# Substitutions in an antibody Fv against a Thalassospira stress-response A/B barrel domain-containing protein

Target sequence: MLRHIVLLQISDAVPASEIDGLLRELSEVALETPGIRAFVGGPKTPGSGMSQGFTHALTIDFTDALARDSYLSGLDKDGVGRRISEMTVGGLGGVLAINIDISDMKAPDDMAPKKLQAKWT

Starting Fv, numbered sequentially along each chain: VH: EVQLVQSGAEVKKPGASVKVSCKASGYTFKVYVIHWVRQAPGQGLEWIGGISVSRGKTKYRRKFQGRVTMTADTSTSTVYMELSSLRSEDTAVYYCTRKVLEDGGNVTKYWGQGTLVTVSS VL: DVQVTQSPSSLSASVGDRVTITCRSSQSLYSNGIASDLSWYLHKPGKAPQLLIYGTSSRASGVPDRFSGSGSGTDFTLTISSLQPEDFATYYCLQESPHTKTFGQGTKVEIK

Co-folded model of the target and the binder:
Amino acid sequence: MLRHIVLLQISDAVPASEIDGLLRELSEVALETPGIRAFVGGPKTPGSGMSQGFTHALTIDFTDALARDSYLSGLDKDGVGRRISEMTVGGLGGVLAINIDISDMKAPDDMAPKKLQAKWT
Amino acid sequence: EVQLVQSGAEVKKPGASVKVSCKASGYTFKVYVIHWVRQAPGQGLEWIGGISVSRGKTKYRRKFQGRVTMTADTSTSTVYMELSSLRSEDTAVYYCTRKVLEDGGNVTKYWGQGTLVTVSS
Amino acid sequence: DVQVTQSPSSLSASVGDRVTITCRSSQSLYSNGIASDLSWYLHKPGKAPQLLIYGTSSRASGVPDRFSGSGSGTDFTLTISSLQPEDFATYYCLQESPHTKTFGQGTKVEIK
């Protein structure tokens, strides 16, 4: 199981409604992508230290890399990458993405079927 | 509770159109895609298409392109499916459906009660 | 277009029997850079379909352990290890991607 982690430096010039709309679209596309296991995202909490200027985060869990690639390919066709770079400080320089393997991670209620959607409000 | 409540049964003549409604409750209407599936008498299930409420985008099975139109009214939390140029082969029970994230999977779990559409001469 | 074929079209069985239903797809679950999913549904007349299995082998919440799914590539099976009276129904496999959803034609399981 693969966890895709994205941090965004969203420009202060971007209205909250615009980034909220983008994150809802990302969640909706994820829900229609086979192999999606979880989607969580939103703004950092107030007073977060050591954020390096990043303002928003999202995590997406996939069964494997093919499911992730299918999701990213679908977003790319819709020009979502361009829209993100127009909202960030320094274009793609305001996007940090990493992936980790979480196949062996176990926690209470791990991967429980919760209706986790993007939390922007 | 998530509920999908459909409009009542319809009787139509060949060449007419039918518009079936699906009213959603118990969740945030704008976040999800609504799909439509039908079953003709003595036949299996057949997917017709889907509508992204947040983006207004539709996808139709090729067989139905040109005859089907799906729309959404966010003020009433209602999706509509209109099928035109009706033939006797369009006699079926029509279902609206919604996916959910369950046990780390995106699955079609919620179904409307079904709407019988009868096309008779 | 993805085509999905179920086998058999119908079968007769007794309570306690082991039942196996197969589903064959014209495309593997990972084709042309697009992931798809294979799921199984139970459908009784006058009721909406009920999800049994998703992700090829994962049981949906509340589905009894007697239901199991397996398969890879283009070939998939649903197994009912010990048939119960409530299991007499029509079963469908579904292959879905972000763009399309294709049901198998169904397998009717009848009491012998």

All structures and effects on binding described here are computational predictions, not measurements.

## Step 1: glutamate in place of VH Asp103, aspartate in place of VH Asn106

The predicted result of this pair is far poorer binding. In the starting CDR-H3, Asp103 only grazes the target, whereas Asn106 hydrogen-bonds to the backbone of target Leu31 and Thr33. Aspartate lacks the amide donor, which may explain the loss, although the variant cannot be placed reliably. The starting design remains the template for further substitutions.

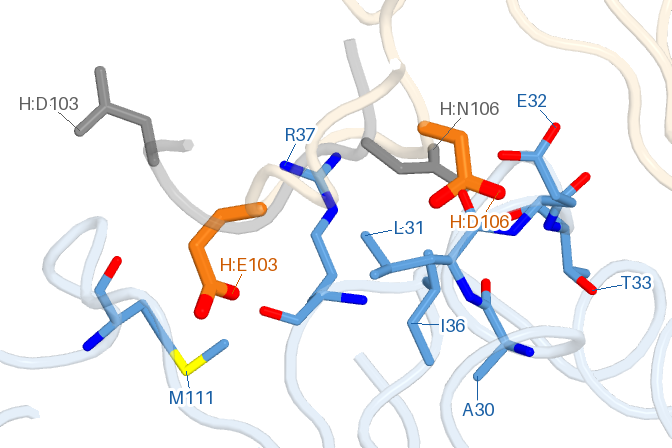
VH Glu103 and Asp106 (orange, replacing gray) are overlaid on the earlier pose near target Leu31, Thr33 and Arg37 (blue). Dashes in these pictures mark polar contacts in a single prediction; the text goes by what most predictions agree on, which may be fewer bonds.

## Step 2: phenylalanine in place of VH Ser54, tyrosine in place of VH Lys109

The Fv bearing both is predicted to bind far better and becomes the template. In CDR-H2, Ser54 hydrogen-bonds to target Glu28. Phe54 instead lies against helical target residues Gly21, Arg24, Glu25 and Glu28, with a backbone hydrogen bond to the last. The space above glycine plausibly suits a flat ring. VH position 109 makes no stable contact either way, but the pose shifts and its contribution cannot be excluded.

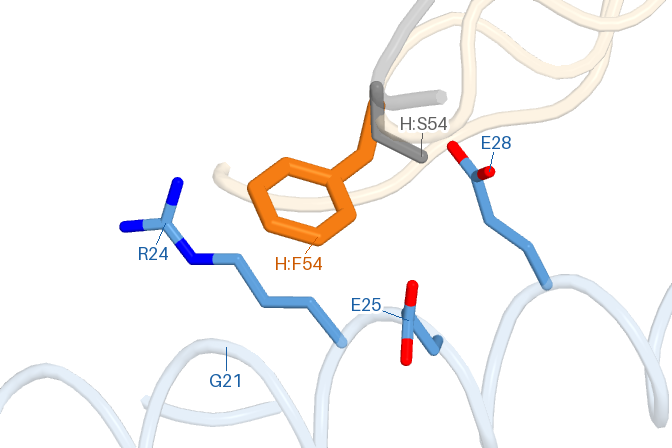
Phenylalanine replaces VH Ser54 beside target Gly21, Arg24, Glu25 and Glu28.

## Step 3: aspartate in place of VH Thr28, tyrosine in place of VH Val31

The computed effect, judged against the template, is a reduction in binding. In CDR-H1, Val31 rests against target Arg24, Ser27 and Glu28, while Tyr31 finds no lasting contact in a shifted pose. The ring may be too large here. Neither residue at VH position 28 engages the target steadily.

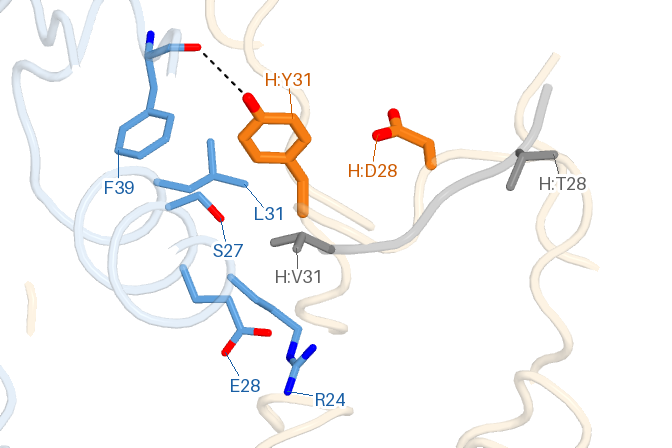
VH Asp28 and Tyr31 appear with target Arg24, Ser27 and Glu28.

## Step 4: alanine in place of both VH Val100 and VH Gly105

Introducing these alanines lowers predicted affinity. Both CDR-H3 positions only brush the target before and after. However, the pose moves, separating VH Leu101 from target Ile36 and breaking the salt bridge from VH Lys59 to target Glu32. Altered loop shape is a possible cause.

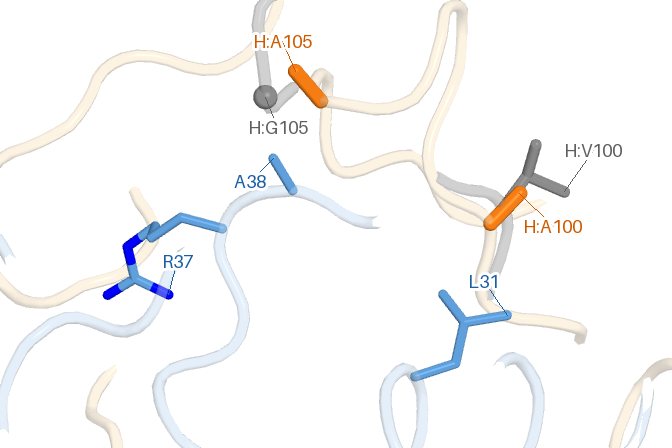
VH Ala100 and Ala105 appear near target Leu31, Arg37 and Ala38, with the template overlaid on the new pose.

## Step 5: lysine in place of VH Val31, tyrosine in place of VH Phe54

The prediction for this pair is poorer binding. Tyr54 preserves the contacts of phenylalanine, whereas Lys31 leaves the target helix to pack against target Trp120 and hydrogen-bond to its backbone. Losing the compact valine seems the likelier cause, though neither substitution is tested alone.

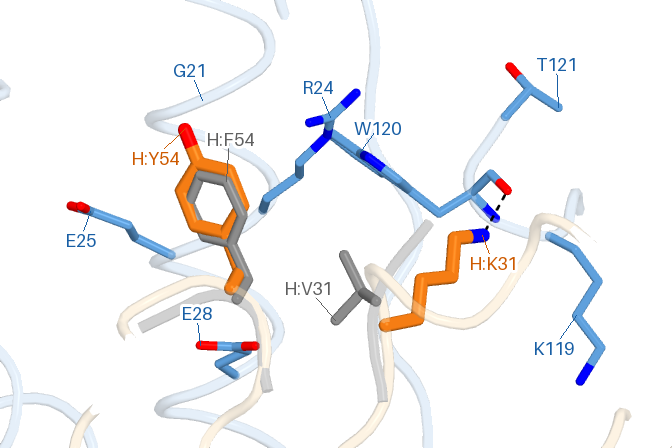
VH Lys31 and Tyr54 are shown with target Arg24, Glu28 and Trp120.

## Step 6: glutamate in place of VH Arg98, arginine in place of VL Ser97

This variant is expected to bind far worse than the template. VH position 98, at the base of CDR-H3, has no stable target contact, and VL position 97 in CDR-L3 only skims target Pro34 in either form. The salt bridge from VH Lys59 to target Glu32 disappears, but the contacts do not explain so large a loss.

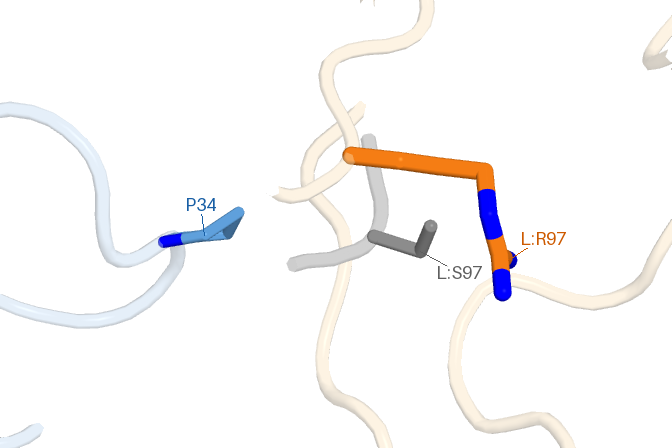
Arginine replaces VL Ser97 near target Pro34.

## Step 7: leucine in place of VH Lys30, glutamate in place of VL Asp37

The modelled effect on binding is an improvement, and both substitutions join the template. In CDR-H1, Leu30 removes a positive charge close to target Arg24. In CDR-L1, Asp37 contacts only target Pro34, while the longer Glu37 also packs against target Gly35, hydrogen-bonds to its backbone and forms a salt bridge with target Arg37. Relieved repulsion and added reach may both contribute.

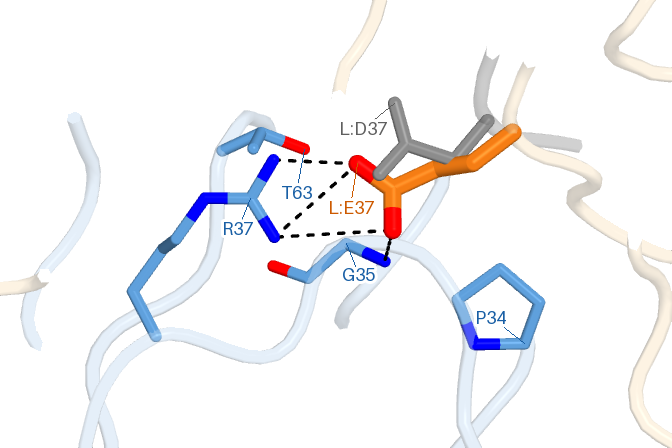
Glutamate replaces VL Asp37 beside target Pro34, Gly35 and Arg37.

## Step 8: phenylalanine in place of VH Leu101, valine in place of VL Ile34

Introducing these leaves predicted affinity about the same, so the template stands. Leu101 in CDR-H3 contacts target Leu31, Ile36, Arg37 and Ala38. Phenylalanine exchanges target Arg37 for Ser27, Ala30 and Phe39, but the pose shifts and lost contacts with target Glu32 may offset the wider coverage. VL position 34 stays marginal to target Ser70.

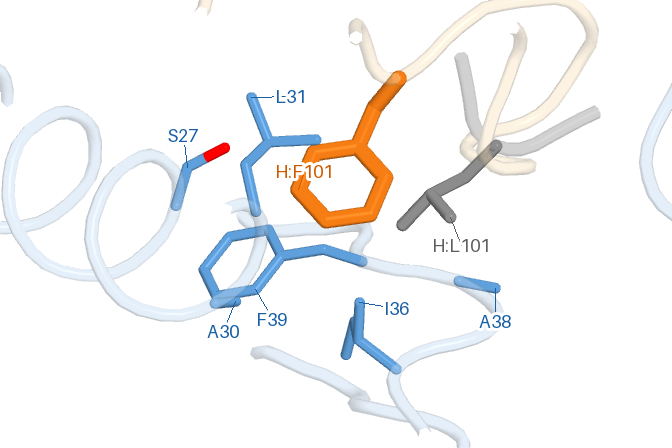
VH Phe101 is shown with target Leu31, Ile36 and Phe39, with the template overlaid on the new pose.

## Step 9: phenylalanine in place of VH Leu101, histidine in place of VL Pro98

The computed result is essentially unaffected binding, and neither substitution is kept. Phe101 again covers more surface than leucine. In CDR-L3, histidine rests against target Pro34 as proline does, suggesting that either ring can supply this contact.

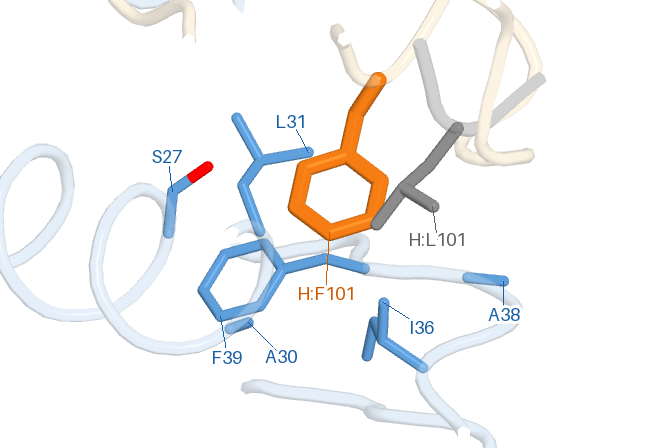
VH Phe101 appears near target Ser27, Ala30 and Ala38, with the template overlaid on the new pose.

## Step 10: histidine in place of VH Ser52, threonine in place of VL Tyr54

The Fv carrying these is predicted to bind far worse than the template. In CDR-H2, His52 hydrogen-bonds to target Glu28 rather than Glu32, and the shifted pose draws VH Phe54 off target Gly21. In the VL framework, threonine largely loses the packing of Tyr54 against target Arg37. Either extra bulk in CDR-H2 or the missing VL ring could be responsible.

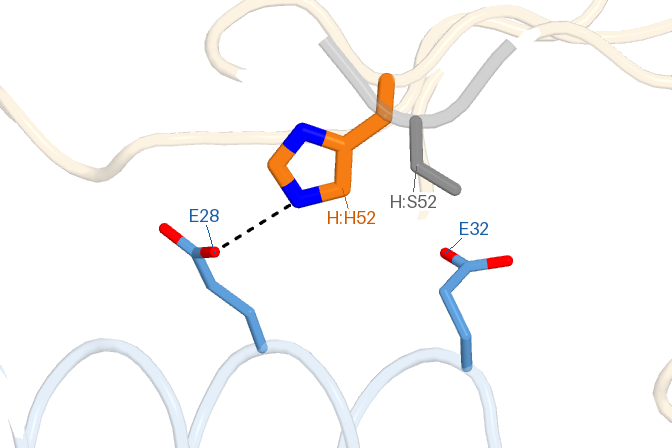
Histidine replaces VH Ser52 near target Glu28 and Glu32.

## Step 11: lysine in place of VH Val53, tryptophan in place of VH Gly105

Relative to the template, the predicted effect is a large reduction in binding. Trp105 gains packing against target strand residues Ala38 and Val40, where glycine only grazes target Arg37. However, the pose changes, and CDR-H2 loses hydrogen bonds from the position 53 backbone to target Glu28 and from Ser52 to target Glu32. The new packing apparently cannot compensate.

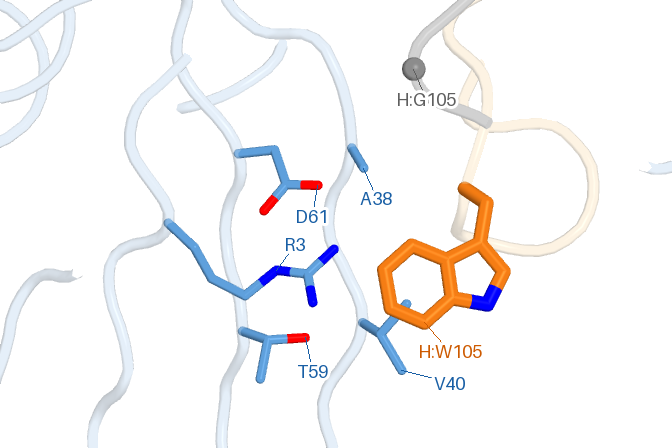
VH Trp105 is shown with target Ala38 and Val40, with the template overlaid on the new pose.

## Step 12: serine in place of VH Arg55, methionine in place of VH Glu102

These substitutions leave modelled affinity roughly unchanged and are not carried forward. Arg55 in CDR-H2 forms salt bridges with target Glu28 and Glu32, whereas serine offers only hydrogen bonds to Glu28. In CDR-H3, Met102 replaces a scarcely engaged glutamate and packs against target Pro113 and Lys114, possibly balancing the loss.

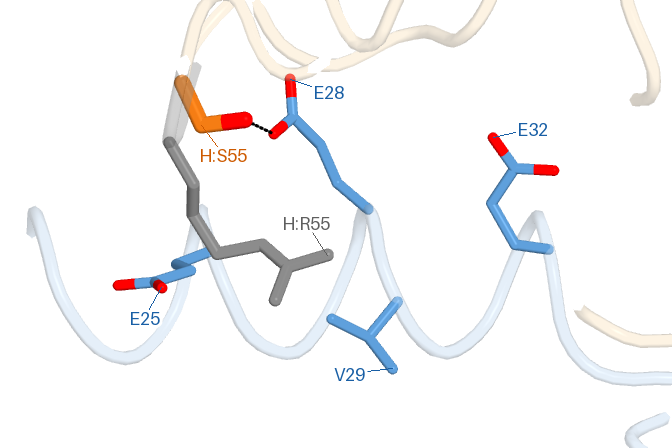
Serine replaces VH Arg55 beside target Glu25, Glu28, Val29 and Glu32.

## Step 13: threonine in place of VH Tyr32, glutamine in place of VL Gly33

The prediction here is similar binding, and the template is retained. The CDR-H1 position only brushes target Glu28 in both forms, as the CDR-L1 position does target Ser70. Such peripheral placement probably explains the tolerance.

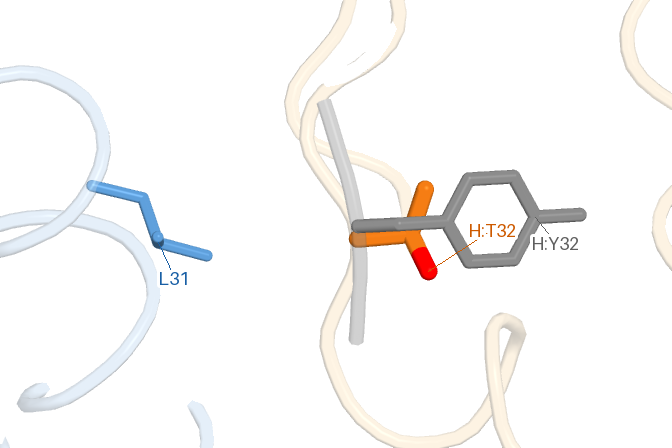
Threonine replaces VH Tyr32 near target Leu31.

## Step 14: serine in place of VH Phe29, aspartate in place of VH Leu30

The Fv bearing this CDR-H1 pair is predicted to bind better and becomes the template. Leu30 hardly reaches target Arg24, whereas Asp30 forms a salt bridge with it. The progression from lysine through leucine to aspartate suggests a preference for complementary charge. VH position 29 has no lasting target contact in either form, but may influence the accompanying shift in pose.

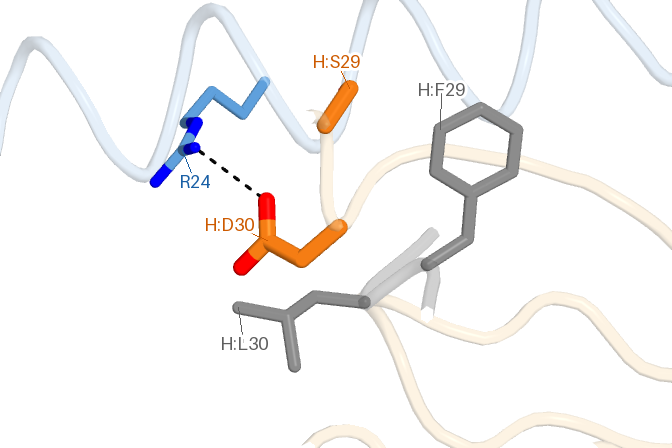
VH Ser29 and Asp30 are shown with target Arg24.

## Step 15: arginine in place of VH Val53, methionine in place of VL Ala35

The computed effect on binding is a reduction relative to the template. Arg53 keeps the backbone hydrogen bond to target Glu28 but brings positive charge near target Arg24. In CDR-L1, Met35 trades a backbone hydrogen bond to target Ser70 for packing against target Leu66 and Ala67. Either change could account for the decline.

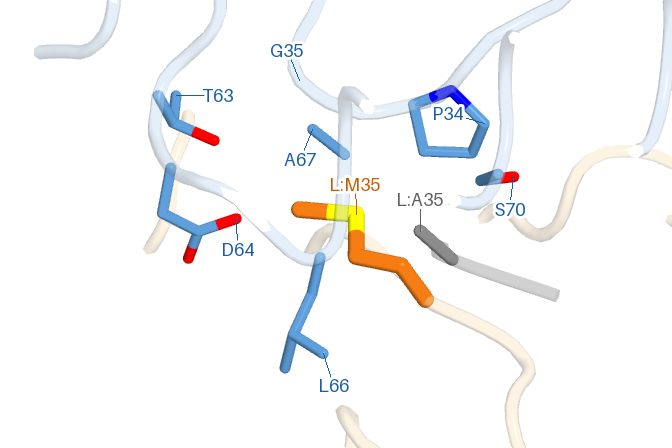
Methionine replaces VL Ala35 near target Leu66, Ala67 and Ser70.

## Step 16: phenylalanine in place of both VH Leu101 and VL Tyr54

Introducing both leaves predicted affinity about the same, and the template stands. VH Phe101 again broadens its contacts without evident benefit. VL Phe54 packs against target Arg37 as tyrosine does, suggesting that the ring matters more than the hydroxyl.

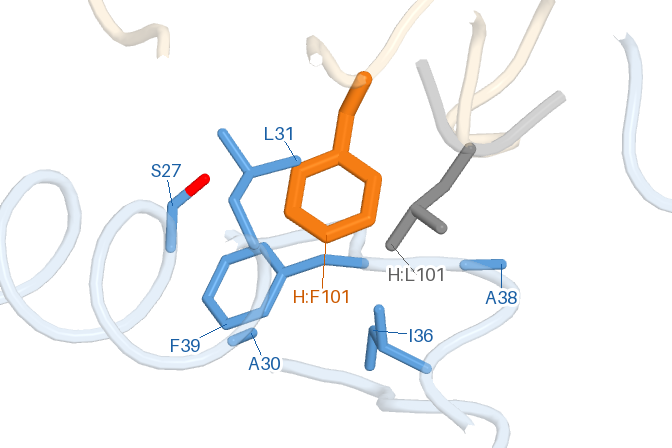
VH Phe101 appears with target Leu31, Ala38 and Phe39, with the template overlaid on the new pose.

## The resulting design and what the predictions favor

The best design combines steps 2, 7 and 14 and is predicted to bind far better than the start. It carries VH Ser29, Asp30, Phe54 and Tyr109, together with VL Glu37.

Final sequence: VH: EVQLVQSGAEVKKPGASVKVSCKASGYTSDVYVIHWVRQAPGQGLEWIGGISVFRGKTKYRRKFQGRVTMTADTSTSTVYMELSSLRSEDTAVYYCTRKVLEDGGNVTYYWGQGTLVTVSS VL: DVQVTQSPSSLSASVGDRVTITCRSSQSLYSNGIASELSWYLHKPGKAPQLLIYGTSSRASGVPDRFSGSGSGTDFTLTISSLQPEDFATYYCLQESPHTKTFGQGTKVEIK

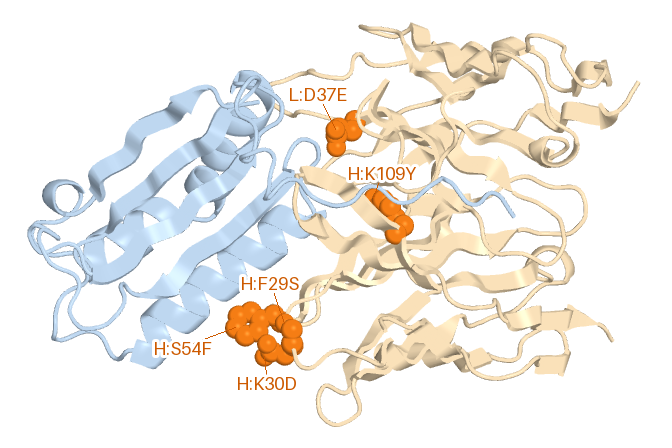
The whole complex shows the target in pale blue and the Fv in pale orange, with side chains that differ from the start as orange spheres.

Because substitutions come in pairs, preferences at single positions are inferences. Along the target helix from Gly21 to Glu32, the predictions favor an acid at VH 30, compact residues at VH 31 and 53, a small hydrogen-bonding residue at VH 52 and an aromatic ring at VH 54. VH Arg55 and Lys59 complement the target's glutamates, although Arg55 can be replaced alongside methionine at VH 102.

Around target Pro34 to Ala38, they favor glutamate at VL 37, an aromatic ring at VL 54 and leucine or phenylalanine at VH 101. VL Tyr30 and Ala35 contact target Leu66 and Ser70, respectively. Several VL framework residues surround target Trp120, though none of these is varied.

The predictions disfavor variants with positive charge at VH 30, 31 or 53, added bulk at VH 31 or 52, or replacements of VH Arg98, Gly105 or Asn106. Wider contact alone does not reliably improve predicted binding.